Side-chain variation in a nanobody against a bacterial cupin domain

The target was a bacterial cupin type-1 domain-containing protein, represented by this sequence: MSVKHAEDVEKKDVAAGKDTTIQVLISAQEGPNFALRKFSMLPGGGMPRHTNAVEHEQYVLRGRARVGIGGEDHEVRAGDALFIPEGAIHYYENIGEEPFEFLCIVPNKPDEIKVVEEGC

The starting nanobody, numbered sequentially rather than by an antibody scheme, was: QVQLQESGGGLVQPGGSLRLSCAASGFNFRSYIMSWVRQAPGEGREWVSAILVARGWTYYADSVKGRFTIARDNVKNTLYLLMDSLKSDDTAVYYCAKQLSIIVEVDDVSIWGQGTQVTVSS

All structures and effects on binding were computational predictions, and none was measured.

The first round introduced Y59F into CDR2 of the binder, where the tyrosine had hydrogen-bonded to the backbone of target A15 and G17 and rested against A15. With this mutation, the predicted affinity rose. F59 gave up the hydrogen bonds but lay along target D13, V14 and A15, which suggested that broader ring packing was worth more here than the hydroxyl. The variant became the parent, the design on which further mutations were made and against which they were judged.

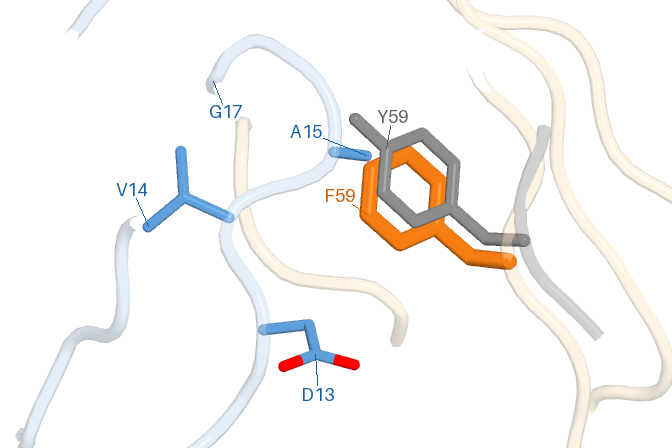
Y59F beside target D13, V14, A15 and G17, with the old side chain in gray, the new one in orange and target residues in blue. Each close-up shows one of several predicted models, with close polar atoms joined by dashes; a bond that most other predictions lack is treated as absent in the text.

In CDR1, Y32Q replaced a tyrosine that hydrogen-bonded to target E112 and packed against E112 and K114. Relative to the parent, the mutation made the modelled interaction much weaker, and it was discarded. The variant could not be placed reliably on the target. Glutamine could still offer hydrogen bonds, so the missing feature was probably the flat aromatic surface.

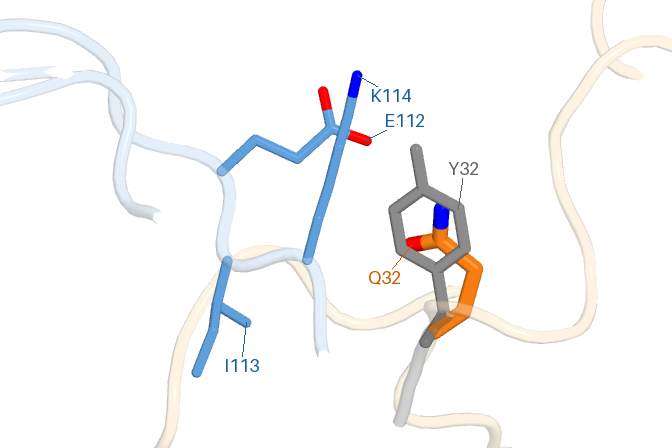
Y32Q with target E112, I113 and K114.

The next round tested R55K in CDR2, at an arginine that only grazed target P48. With lysine in place, the binder was expected to bind about as well as before, and the parent was retained. K55 packed against P48, but this exchange between long, positively charged side chains apparently mattered little.

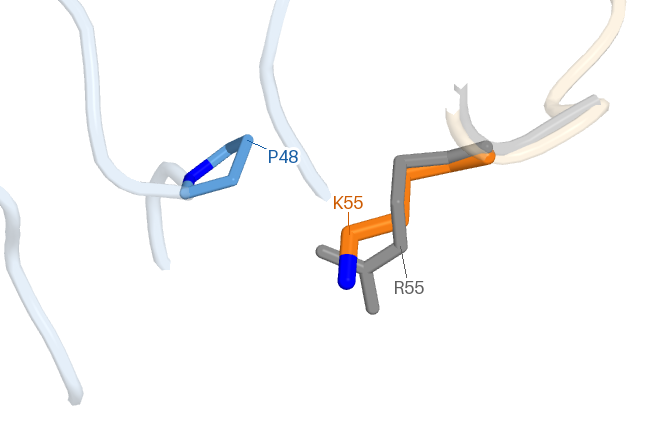
R55K next to target P48.

L100A shortened a CDR3 leucine that lay against target E112 and shared a backbone hydrogen bond with target I113. Compared with the parent, it was predicted to roughly preserve affinity, and it was not adopted. A100 kept the backbone bond and lost the packing. Elsewhere, binder I102 gained a backbone bond to target A16, while binder F59 lost its packing with target D13. Position 100 seemed to contribute chiefly through its main chain.

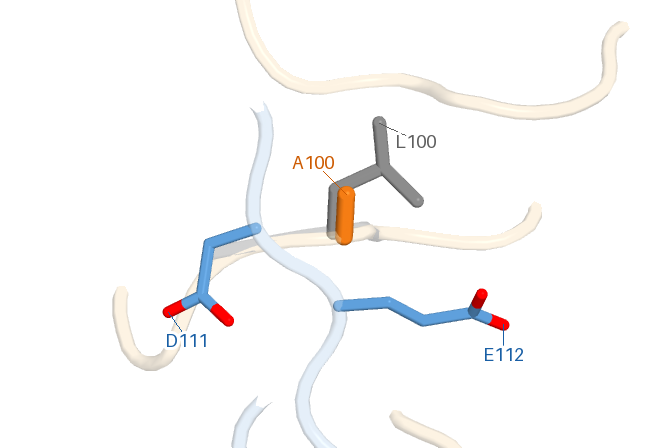
L100A with target D111 and E112.

I33Q altered a CDR1 isoleucine that sat against target A15 and A16. In silico, it lowered affinity sharply, so isoleucine stayed. No dependable binding geometry emerged. The small, nonpolar alanine side chains presumably suited a hydrocarbon partner and offered little compensation for stripping water from an amide.

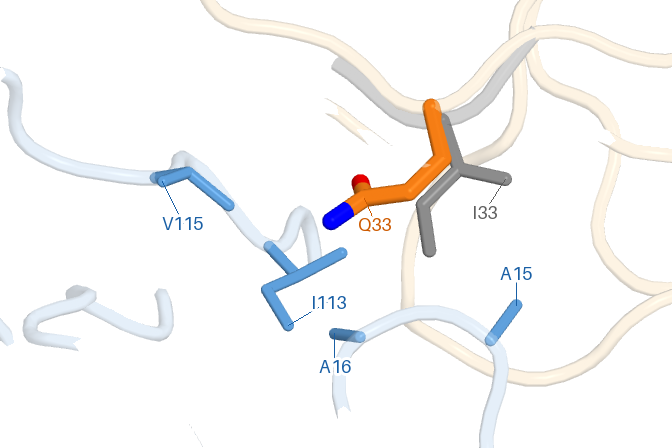
I33Q, laid onto the parent's pose, with target A15, A16, I113 and V115.

The following round examined I103R in CDR3, where isoleucine contacted target K12 and I22. Computed binding was diminished, and the mutation was dropped. R103 still reached I22 but no longer packed with K12, possibly because the positive charges repelled each other. New hydrogen bonds from binder S31 and I102 to the backbone of target V115 and A16, respectively, did not make up the difference.

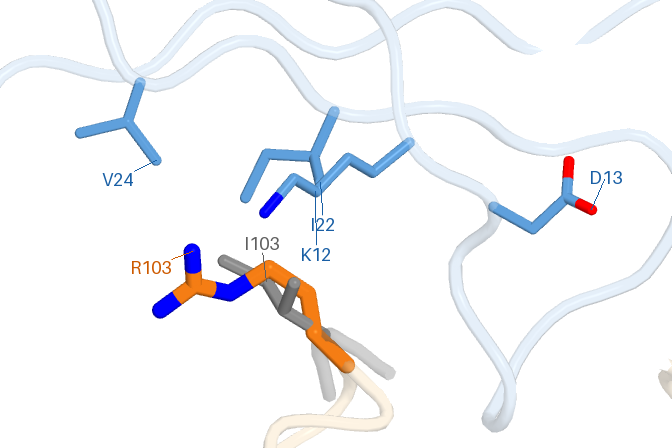
I103R among target K12, D13, I22 and V24.

I33S returned to the binder isoleucine that covered target A15 and A16. With serine there, the predicted affinity fell steeply, and the parent stood. The complex was too uncertain for contacts to be assigned. Since a short polar residue fared as poorly as the longer glutamine, the position appeared to need nonpolar bulk.

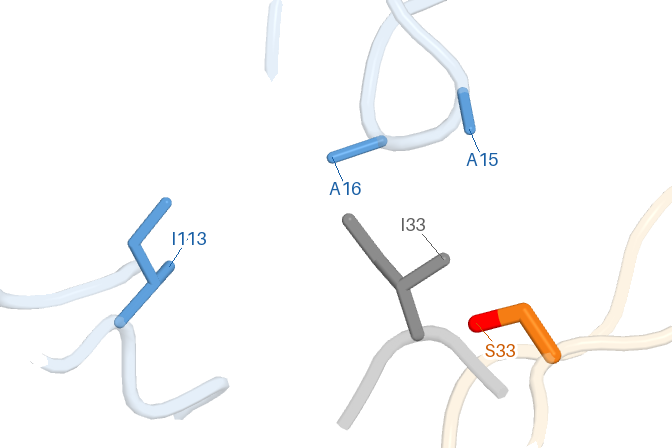
I33S with target A15, A16 and I113.

In CDR2, W57Y exchanged a tryptophan that spanned target G17, K18 and P48. The modelled interaction became far weaker than that of the parent, and tryptophan was kept. The variant had no trustworthy bound arrangement. Aromatic character alone seemed insufficient, perhaps because only the larger indole could bridge these separate stretches of target loop.

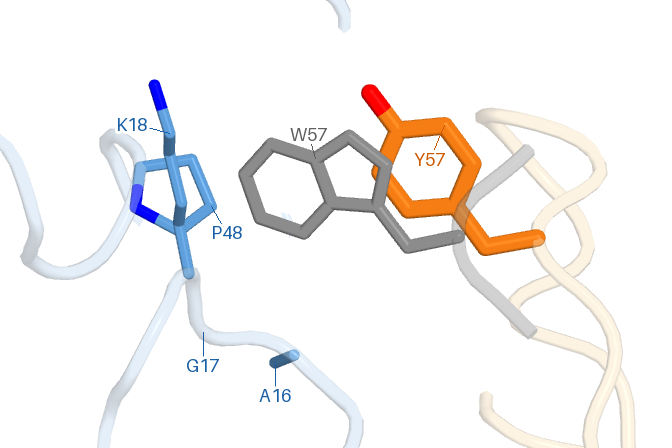
W57Y with target A16, G17, K18 and P48.

L52N, also in CDR2, changed a leucine that touched target A16 and V115. With asparagine in place, the binder was expected to bind much worse, and the mutation was rejected. Its position on the target could not be established with confidence. Asparagine is close to leucine in size, so polarity at a hydrophobic contact was the likelier cause.

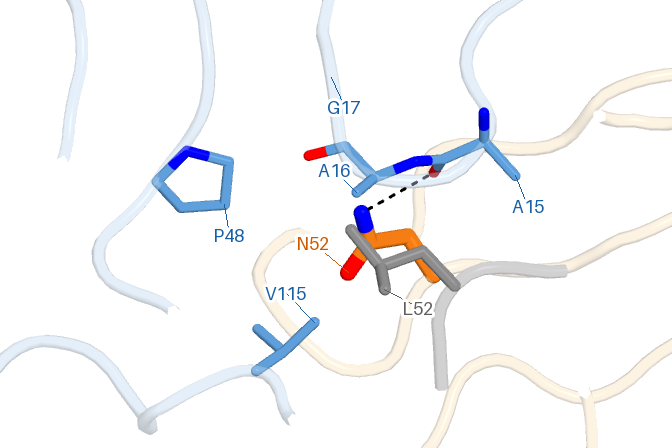
L52N among target A15, A16, G17, P48 and V115.

V104A trimmed a CDR3 valine that made only glancing contact with target D13 and A15. Compared with the parent, it was predicted to enhance affinity. A104 packed against both residues and formed a backbone hydrogen bond with D13, although binder E105 also came near the like-charged target E10. The smaller side chain probably let the main chain settle closer to the target loop. V104A joined Y59F in the parent.

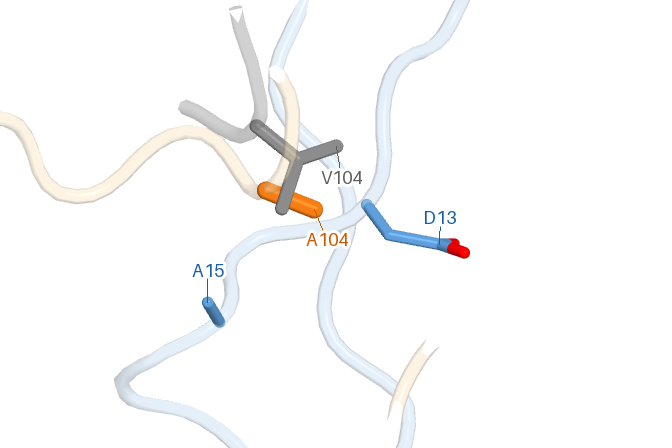
V104A beside target D13 and A15.

S101G removed the side chain of a CDR3 serine that just brushed target I113. In silico, it raised affinity, and it too was carried forward. G101 remained at the fringe of I113, so direct contact did not explain the gain. Binder E105 now packed against target K12 and was clear of target E10, while binder K98 lost its salt bridge to target E112. Glycine may have allowed a more favorable loop conformation.

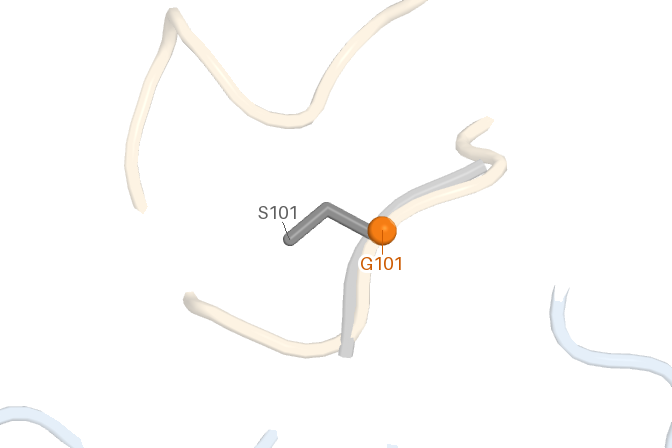
S101G, with no target residue close enough to be drawn.

The next round examined I102M in CDR3. The isoleucine nestled among target V14, A16, F39 and I113, and its backbone hydrogen-bonded to that of target A15. Computed binding was essentially unaffected, and the parent was unchanged. M102 traded contact with A16 for target M47 and kept the rest, suggesting that this hydrophobic pocket could accept either nonpolar shape.

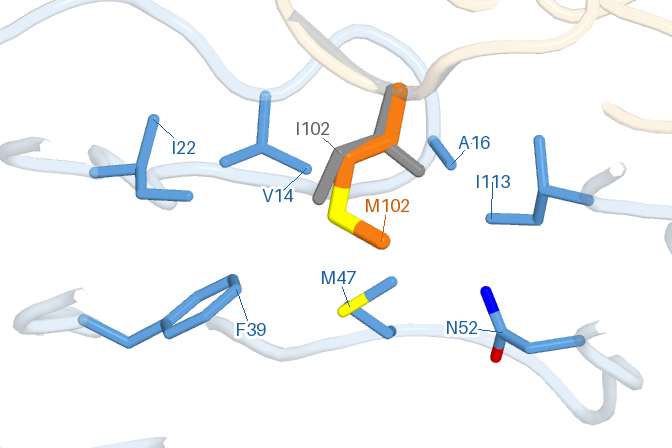
I102M among target V14, A16, F39, M47, I113 and their neighbors.

G101A added a methyl group to the binder glycine that lay at the edge of target I113. With this mutation, the predicted affinity fell, so glycine remained. A101 likewise made little contact with I113. The salt bridge from binder K98 to target E112 returned, but binder A104 lost its backbone bond to target D13. As with serine, even a small side chain seemed to restrict how CDR3 could lie.

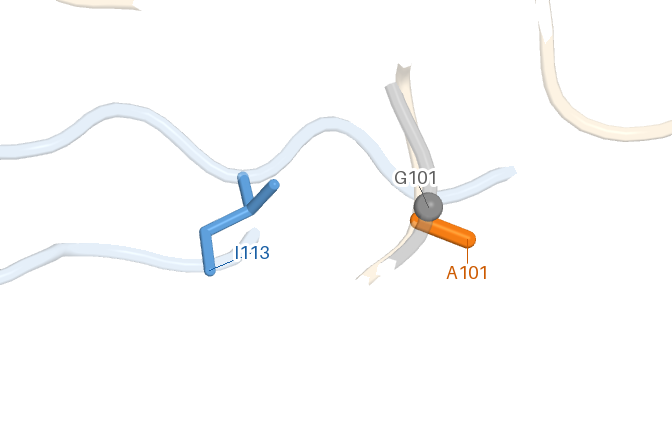
G101A near target I113.

L100F placed a ring at the binder leucine that leaned on target E112 and paired with the backbone of target I113. Relative to the parent, it made the modelled interaction weaker and was set aside. F100 retained the backbone bond without the E112 packing, and binder K98 regained its salt bridge to E112. Alanine had lost the same packing at no clear cost in an earlier parent, so the contacts did not explain the decline; the ring may simply have been too bulky.

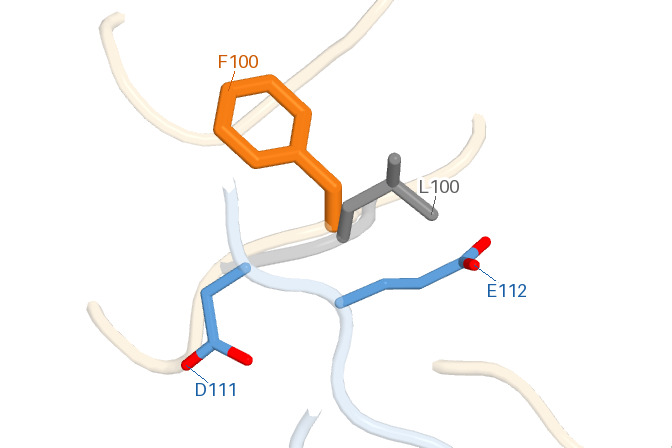
L100F with target D111 and E112.

G101W put tryptophan in place of the CDR3 glycine, which scarcely reached target I113. The resulting binder was expected to bind far worse, and it was not retained. No reliable model of the complex was obtained. Together with serine and alanine, this pointed to a position with little room, or to a backbone shape best adopted by glycine.

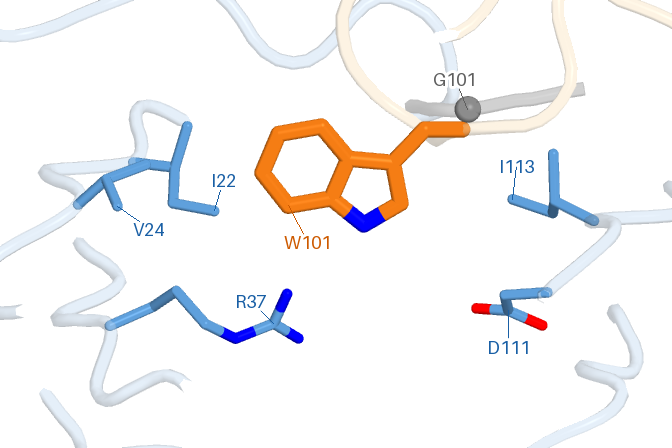
G101W with target I22, V24, R37, D111 and I113.

In CDR1, R30G removed an arginine side chain that lay against target E117 and formed a salt bridge with it. Compared with the parent, the mutation was predicted to leave affinity about the same, and arginine was kept. G30 made only marginal contact with target V115 and E117. The salt bridge apparently added little, as often happens when water competes for both charges.

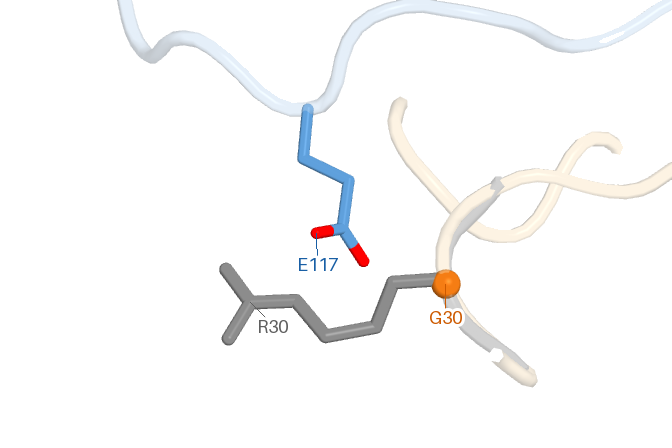
R30G near target E117.

The best design overall carried Y59F, S101G and V104A. Its interface was modelled with confidence, and it was predicted to bind far better than the starting nanobody.

Its sequence was: QVQLQESGGGLVQPGGSLRLSCAASGFNFRSYIMSWVRQAPGEGREWVSAILVARGWTFYADSVKGRFTIARDNVKNTLYLLMDSLKSDDTAVYYCAKQLGIIAEVDDVSIWGQGTQVTVSS

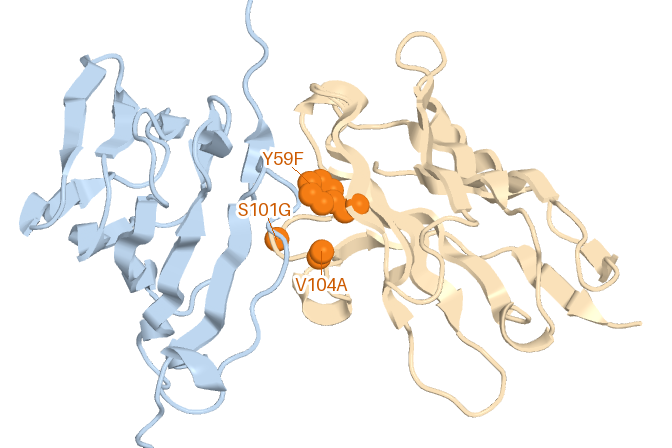
The whole final complex, with the target in pale blue, the binder in pale orange and the side chains that differ from the start as orange spheres.

Taken together, the predictions favored a binder that covered the target's K12 to K18 loop and its E112 to V115 segment with nonpolar and aromatic side chains. Binder I33 and L52 supplied aliphatic surfaces for target A15, A16 and V115. Binder Y32 set a ring against target E112 and K114, binder W57 laid a broad indole over target G17, K18 and P48, and binder position 59 did better with phenylalanine than with tyrosine.

In CDR3, the predictions favored close backbone pairing, from binder positions 100, 102 and 104 to target I113, A15 and D13, respectively, with glycine at 101 and alanine at 104. Binder position 102 accepted isoleucine or methionine in the pocket by target F39, position 100 accepted leucine or alanine, and position 103 preferred isoleucine to arginine. Charged contacts seemed less decisive, since binder R30 and R55 tolerated the replacements tried and the best design lacked the K98 salt bridge. The changes to avoid in the binder, on these predictions, were polar residues at 33 and 52, loss of the ring at 32, a smaller ring at 57, aromatic bulk at 100, a side chain at 101, and a positive charge at 103 beside target K12.